Tuning an antibody against a bacterial SUI1 domain

The starting design is an antibody Fv, a heavy and a light variable domain, with no reliably modelled position on its target, a bacterial SUI1 domain-containing protein. Every structure and outcome here is a model's prediction, and none has been checked by experiment.

Target sequence, possibly one domain of the protein: MTKLTNGQGWAFVPELAPSAKRNQASPKPKIRSEKRSGKIVTVISGLHTYGTDRLNNIAKELKSLCASGGTVKNGVIEIQGDKTAQIREWFNKNL

Starting design: VH: EVQLVESGGGLVQPGGSLRLSCAASGFTLGSYRIHWVRQAPGKGLEWVAYIHKVLLDTSYADSVKGRFTISADTSKNTAYLQMNSLRAEDTAVYYCARLPVGRRVESSDSDFYWGQGTLVTVSS VL: DIQMTQSPSSLSASVGDRVTITCRASQSIGNALAWYQQKPGKAPKLLIYSASSLKSGVPSRFSGSRSGTDFTLTISSLQPEDFATYYCQQYRDPYPTTFGQGTKVEIK

Predicted complex (target, then binder):
């Protein structure tokens, strides 16, 4: 909260959020494929600092992009199939 | 073909409100960072706000924080700028744009798209 | 925030002249800089992206360069259709994008 007057009365502009710019670098996702029970799963990690809502939104977008199933577990996104190229491109354009 | 079309501009009195729309076609709006950029008559370009709907990421210029709200409706493929407590200095052409995230050295020229603009005049 | 200082604010030149316009960033932005041309009543038109990459369809008389935080737009031989206002734009994440104040190029 920034005080705009020198004690004469209240004339301040409330800060709607901390004035911190979005200055933190976005995390760098790590994207790899793994073979599990004969099937390939694309695993996206390195996003652990994101909240659950943001991770779920990203997962929903990646499932739609890849026309594949997927899940979020412990800060990691898993997409069915070998989709590393499509997912890497998406992150390059969005993060 | 990628297009952005702004609408909703007009004449409004100081203290009033107005909502601008940015209708997108040829791409999924929520998957990209969508900006509002304004230009007062005879002046330069001023960034106003952006939204990335999928990433739940929004940001505002200090000059509009607390008065303007950017949002998006993915079912309509449209972004919005709700402008409240309007002032004479908010008079400008408002452009909607899809602009790149430039953390890296290289981006393609396909990452830069601008609408035609919509005029907002704040006057008594 | 990153401030972009653009100079000059205006200039007059003749057809055929070499024109240079500069922008200085208040801190490092790497190559995350674009140059735009804008004519009255029109949206900005991209000329250069990534500091020096020419947008397809833009004439080769336009070029961009970088030295540290100093960026230059050059028009090697000014044409009548080049009278316009030019803007630089930094787009270095995580900073909010910002624009130079513009350079109006007038043709004698």
């Amino acid at each position: 909260m920034t005080k705009l007057t020198n004690g004469q009365g209240w004339a301040f502009v409330p800060e709607l959020a901390p004035s911190a710019k979005r200055n933190q670098a976005s995390p760098k996702p790590k994207i790899r494929s793994e073979k599990r029970s004969g099937k390939i799963v694309t695993v996206i990690s390195g996003l652990h600092t994101y909240g659950t809502d943001r991770l779920n939104n990203i997962a929903k977008e990646l499932k739609s992009l890849c026309a594949s199933g997927g899940t979020v577990k412990n800060g990691v996104i898993e997409i069915q199939g070998d989709k590393t190229a499509q997912i890497r491109e998406w992150f390059n354009k969005n993060l | 073909e990628v297009q952005l079309v702004e609408s909703g501009g007009g004449l409004v009195q100081p203290g009033g409100s107005l909502r601008l729309s940015c209708a997108a076609s040829g791409f999924t709006l929520g998957s990209y960072r969508i900006h509002w950029v304004r230009q007062a008559p005879g002046k330069g370009l001023e960034w106003v706000a952006y939204i990335h709907k999928v990433l739940l990421d929004t940001s505002y210029a200090d000059s509009v924080k607390g008065r303007f709200t950017i949002s998006a409706d993915t079912s309509k493929n449209t972004a919005y700028l709700q402008m409240n407590s309007l002032r004479a200095e908010d008079t400008a052409v408002y452009y909607c744009a899809r602009l790149p995230v430039g953390r890296r050295v290289e981006s393609s020229d396909s990452d830069f798209y601008w609408g035609q603009g919509t005029l907002v005049t704040v006057s008594s | 925030d990153i401030q972009m200082t653009q100079s000059p604010s205006s200039l007059s030149a003749s057809v055929g002249d070499r024109v240079t316009i500069t922008c200085r960033a208040s801190q490092s932005i790497g190559n995350a800089l674009a140059w735009y041309q804008q004519k009255p009543g029109k949206a900005p038109k991209l000329l250069i992206y990534s500091a020096s990459s020419l947008k397809s369809g833009v004439p080769s008389r336009f070029s961009g360069s970088r030295s540290g935080t100093d960026f230059t737009l050059t028009i090697s031989s000014l044409q009548p259709e080049d009278f316009a206002t030019y803007y630089c734009q930094q787009y270095r994440d995580p900073y909010p994008t910002t624009f130079g104040q513009g350079t109006k190029v007038e043709i004698k």

Residues are numbered sequentially along each chain, with no antibody numbering scheme, and the binder's are marked heavy or light. Each mutant is built on the current lead, the best design so far, and compared with it.

1. Problem: What does heavy S31T do in CDR-H1? Solution: The prediction is essentially unchanged. Threonine keeps serine's hydroxyl and adds a methyl group, but neither version settles on the target, so there are no dependable contacts to compare. The starting design remains the current lead.

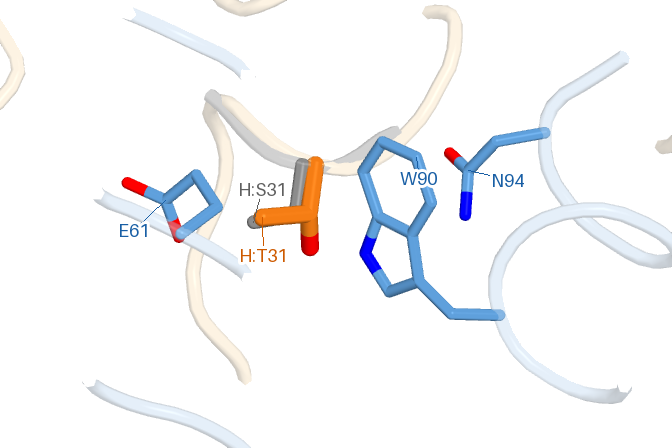
Heavy S31T near target E61, W90 and N94, with the old binder laid onto the new pose; in the close-ups, the old side chain is gray, the new one orange and the target's residues blue. These views use one predicted model apiece and draw its polar contacts as dashes; the discussion ignores those that don't recur across predictions.

2. Problem: How does heavy R103T, in CDR-H3, affect the design? Solution: It brings neither a predicted gain nor a loss. A long, positive side chain becomes short and neutral, yet the placement stays uncertain, which leaves the arginine's role unclear. The replacement is not kept.

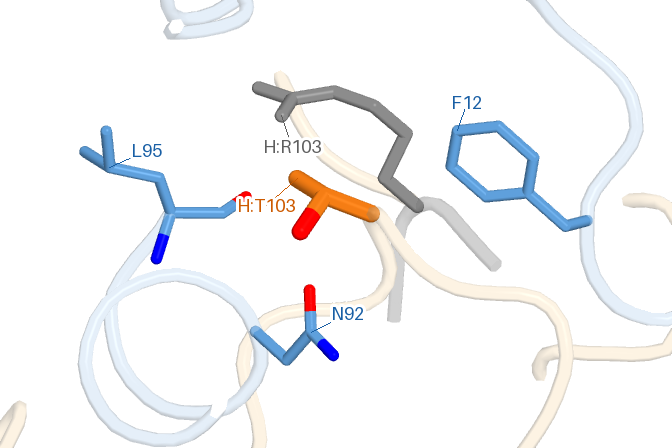
Heavy R103T near target F12, N92 and L95, with the old binder laid onto the new pose.

3. Problem: What follows from light Y95F in CDR-L3? Solution: The mutant is about level with the current lead. The aromatic ring stays and only its hydroxyl goes. The binding arrangement is unresolved either way, and tyrosine is retained.

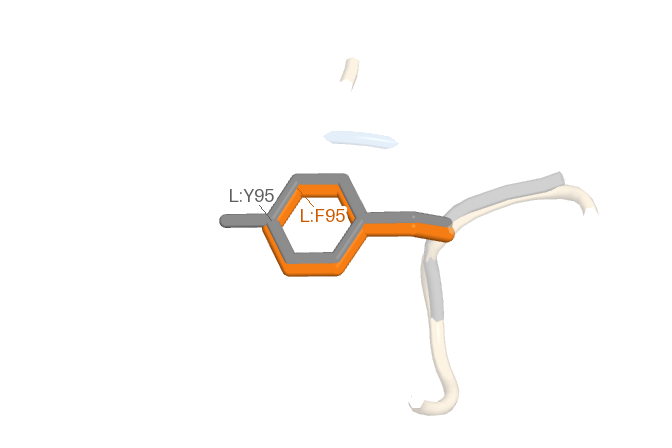
Light Y95F, with the old binder laid onto the new pose and no target residue close enough to draw.

4. Problem: What happens with heavy S110A in CDR-H3? Solution: Again the prediction hardly moves. Alanine is small like serine but has no side-chain hydrogen bond to offer. The antibody still finds no definite site, and the current lead stands.

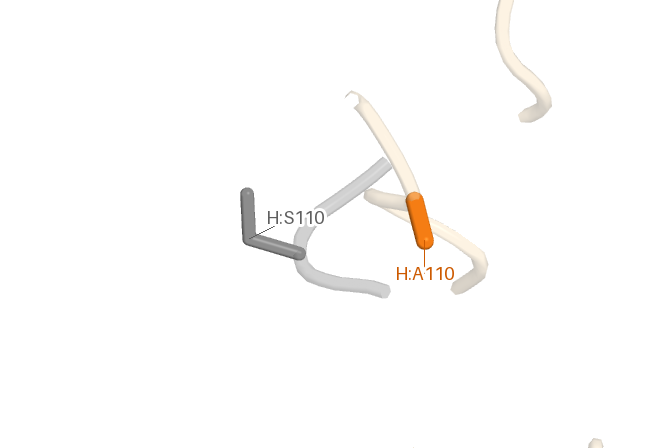
Heavy S110A, with the old binder laid onto the new pose and no target residue within drawing range.

5. Problem: How does a mutant combining heavy S31E in CDR-H1 with heavy D57F in CDR-H2 fare? Solution: The pair gives a predicted loss. One loop acquires a negative charge while the other trades one for an aromatic ring. Without a trustworthy complex before or after, contacts cannot explain the result, and neither replacement can be singled out. Both are dropped.

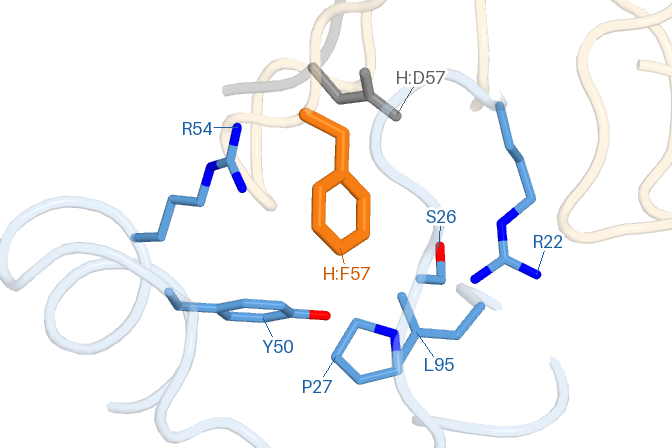
Heavy D57F with target R22, S26, P27, Y50, R54 and L95.

6. Problem: What does heavy D57A do on its own? Solution: This too is a predicted loss. Both mutants that remove this aspartate fall behind, so an acidic group here may be useful. That is only an inference, since the placement remains too uncertain to identify a partner. Aspartate stays.

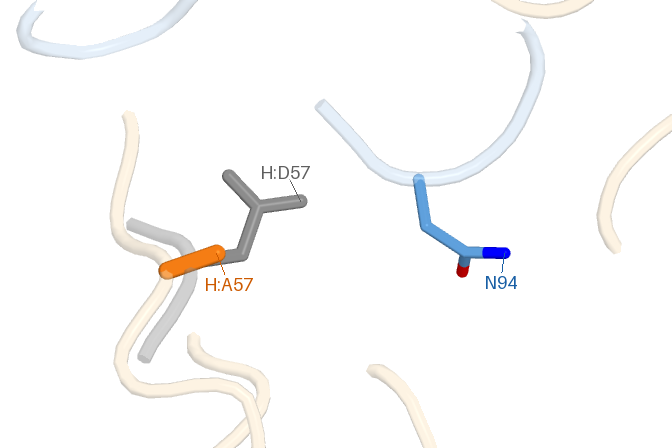
Heavy D57A near target N94, with the old binder laid onto the new pose.

7. Problem: What is the effect of light P94F in CDR-L3? Solution: No real difference is predicted. Phenylalanine frees the backbone from proline's ring and adds a large hydrophobic surface, but the antibody is no more firmly placed. The current lead keeps its proline.

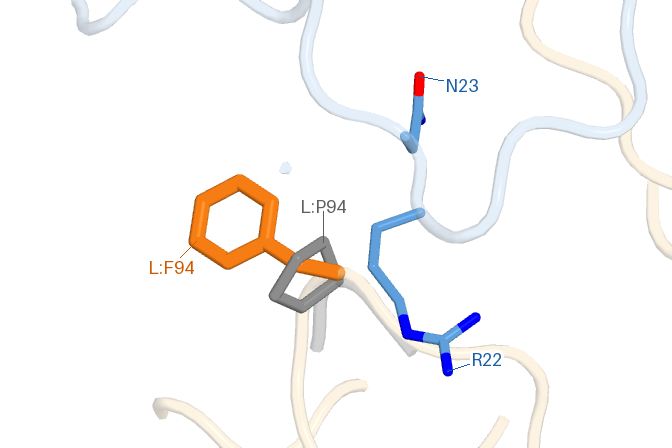
Light P94F near target R22 and N23, with the old binder laid onto the new pose.

8. Problem: What comes of pairing heavy S31D with light P94S? Solution: A predicted loss results, with no reliable contacts to account for it. Both mutants with an acid at heavy 31 do worse, whereas threonine makes little difference. The charge may be unwelcome, but each acid arrives with another replacement, so the case is unproven. Neither change is kept.

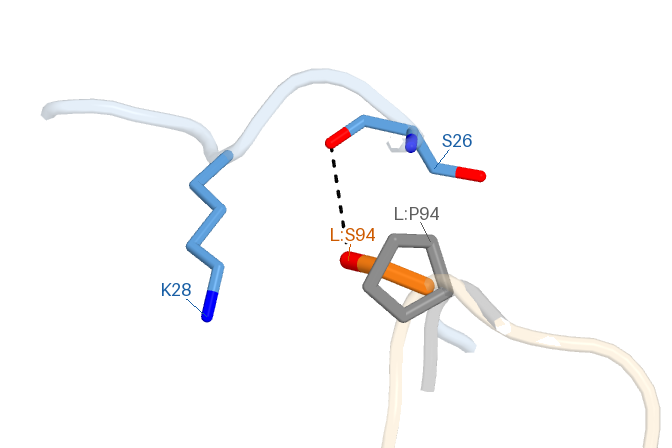
Light P94S near target S26 and K28, with the old binder laid onto the new pose.

9. Problem: How does heavy V101I, in CDR-H3, change the picture? Solution: It yields a predicted gain. With valine the antibody has no settled position; with isoleucine it does, and the new side chain rests against target K93 and N94 at the end of a helix. The extra carbon plausibly helps it reach these residues, including the nonpolar stem of the lysine. This mutant becomes the current lead.

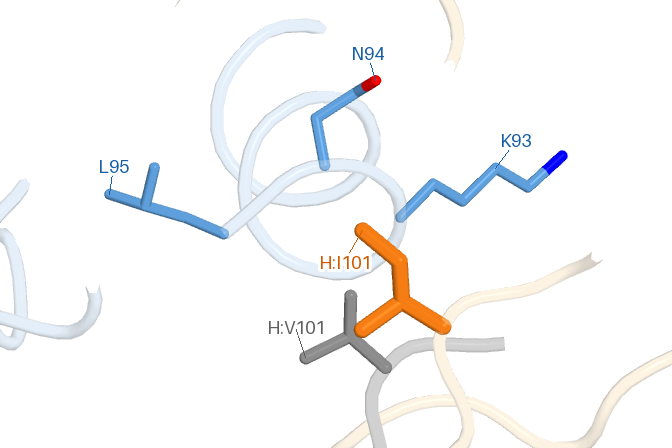
Heavy V101I with target K93, N94 and L95.

10. Problem: What do heavy L56M and heavy D57E do together in CDR-H2? Solution: They bring a predicted gain. Heavy L56 lies against target D53 and R54, and methionine keeps those contacts while reaching N57 on the same helix. Heavy D57 has no consistent partner, whereas the longer glutamate just brushes target Y50 and R54. The antibody also shifts, and heavy V54 loses contact with target N57. Longer, flexible side chains may follow this surface better, but the credit cannot be divided between them. Both join heavy I101 in the current lead.

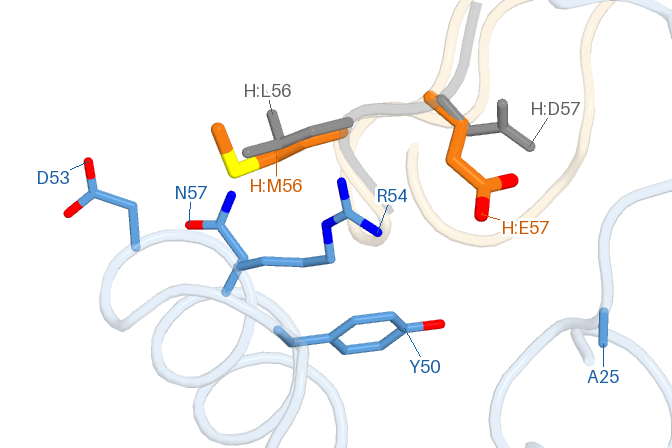
Heavy L56M and D57E with target A25, Y50, D53, R54 and N57.

11. Problem: How does the design respond to heavy D111P in CDR-H3? Solution: The outcome is a predicted loss. Neither residue touches the target consistently, but the antibody moves, and heavy L55 loses its packing against target W90 and N94. Proline restricts the backbone and removes a charge, so it may reshape CDR-H3 and disturb CDR-H2 indirectly. The replacement is discarded.

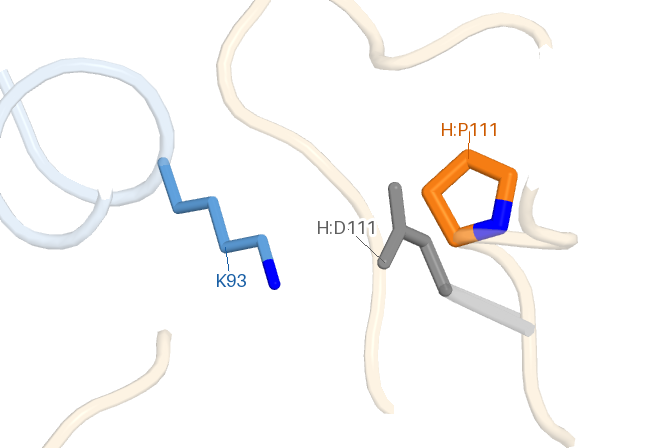
Heavy D111P with target K93.

12. Problem: What happens when heavy I101T is made in CDR-H3? Solution: The model predicts a loss. In the current lead isoleucine packs against target N94, while threonine only grazes K93 and N94. The antibody shifts and heavy V54 regains target N57, without making up the difference. Isoleucine outperforms both valine and threonine, which are similar in size, suggesting that nonpolar reach matters here. It is retained.

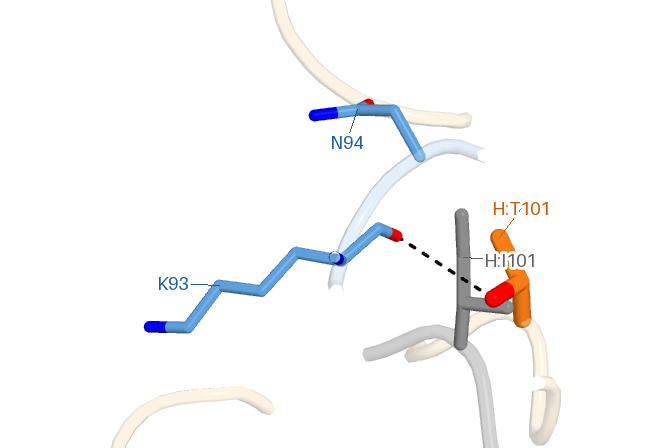
Heavy I101T with target K93 and N94.

13. Problem: What does heavy L55D do in CDR-H2? Solution: It causes a large predicted loss. Leucine nestles among target I58, W90, N94 and L95, while its backbone hydrogen-bonds to target R54. With aspartate, the model can no longer place the antibody with confidence. The likely reason is that a short, charged side chain fills this largely hydrophobic patch poorly and is costly to strip of water. Leucine stays.

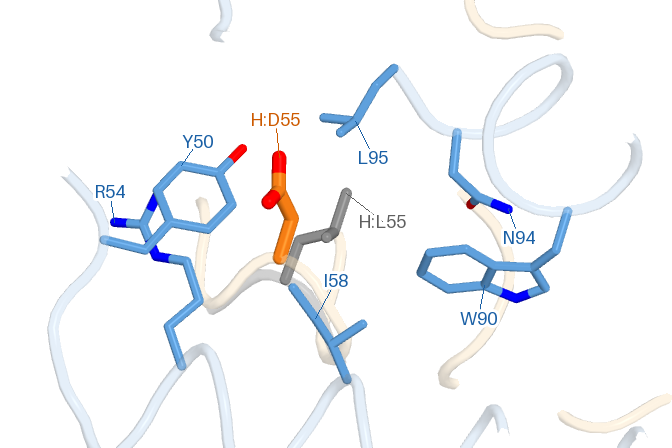
Heavy L55D with target Y50, R54, I58, W90, N94 and L95, the mutant laid onto the earlier design's pose.

14. Problem: How does heavy H52Q, also in CDR-H2, compare? Solution: It is a predicted draw. Histidine both hydrogen-bonds to target N94 and packs against it; glutamine keeps only the bond. As the antibody shifts, heavy S31 picks up packing on target W90 and hydrogen bonds with W90 and N94, the latter involving backbone. These may offset the lost packing. The current lead keeps histidine.

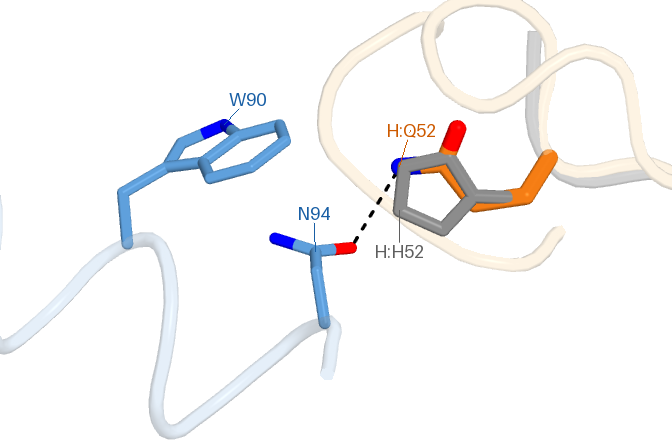
Heavy H52Q near target W90 and N94, with the old binder laid onto the new pose.

15. Problem: What is the result of heavy V54M in the same loop? Solution: A large predicted loss follows. Valine sits against target I58, E61 and W90, whereas the methionine mutant has no dependable placement. Both residues are hydrophobic, so shape is the likelier issue: a compact, branched side chain may fit where a longer one crowds the target's helices. Valine remains.

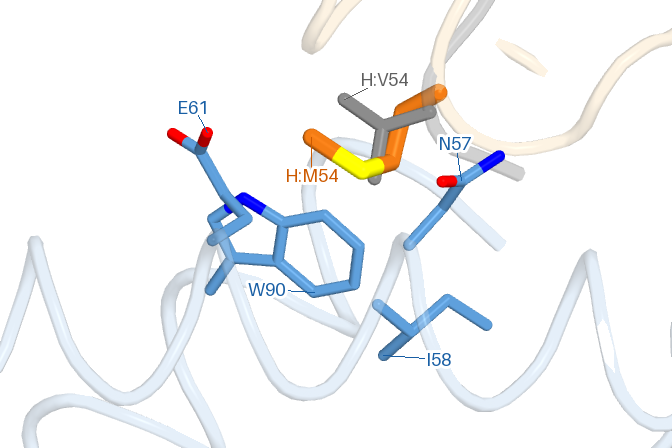
Heavy V54M with target N57, I58, E61 and W90.

16. Problem: What does light Y95R do in CDR-L3? Solution: It produces a large predicted gain. Tyrosine leans on target N23, while arginine makes no lasting contact with the target. The antibody repositions, so that heavy R33 hydrogen-bonds to the backbone of target N94 and heavy I101 no longer packs on that residue. Phenylalanine changed little here in the starting design, so removing the ring or adding the charge may allow a better seating, though the arginine's own contacts do not explain it. This mutant becomes the current lead.

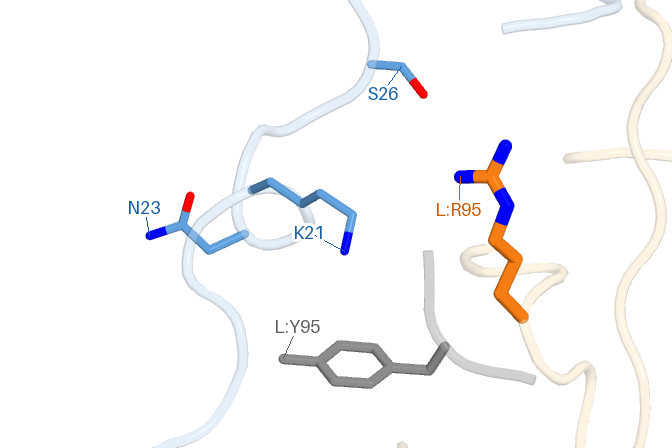
Light Y95R with target K21, N23 and S26.

That mutant is the best design overall. It carries heavy V101I, L56M and D57E with light Y95R, shows a large predicted gain over the start, and has a confidently modelled interface.

Final design: VH: EVQLVESGGGLVQPGGSLRLSCAASGFTLGSYRIHWVRQAPGKGLEWVAYIHKVLMETSYADSVKGRFTISADTSKNTAYLQMNSLRAEDTAVYYCARLPIGRRVESSDSDFYWGQGTLVTVSS VL: DIQMTQSPSSLSASVGDRVTITCRASQSIGNALAWYQQKPGKAPKLLIYSASSLKSGVPSRFSGSRSGTDFTLTISSLQPEDFATYYCQQYRDPRPTTFGQGTKVEIK

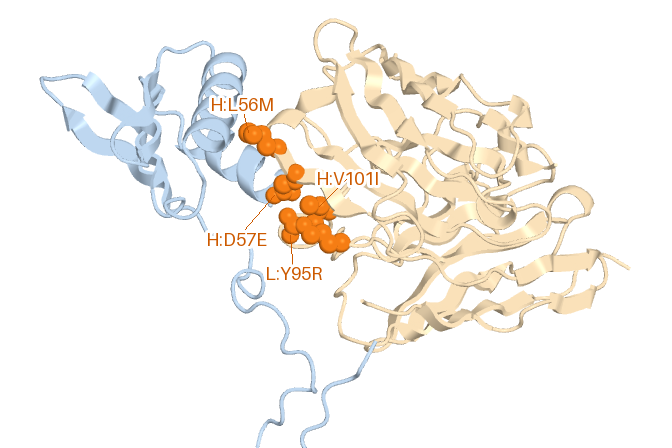
The whole final complex, with the target pale blue, the binder pale orange and the side chains that differ from the start as orange spheres.

For this target, the predictions favor a hydrophobic CDR-H2 tip resting on the helices that bear target I58 and W90. Heavy 54 suits a compact valine against target I58, E61 and W90. Heavy 55 suits leucine, packed among target I58, W90, N94 and L95, with its backbone bonded to R54. Heavy M56 lies along target D53, R54 and N57, and is favored together with an acidic heavy E57.

Around this core, the model favors hydrogen-bonding side chains: heavy S31 to target E61, heavy H52 to N94, where glutamine serves about as well, and heavy R33 and R103 to the backbones of N94 and L95, respectively. Heavy R104 packs against target N92 and L95, and heavy V105 against N92 and K93. Isoleucine at heavy 101 and arginine at light 95 are also preferred, although neither is a steady contact in the final complex.

The predictions argue most strongly against aspartate at heavy 55 and methionine at heavy 54. They also disfavor threonine at heavy 101, proline at heavy 111 and, in the starting design, alanine at heavy 57, with weaker evidence against an acid at heavy 31.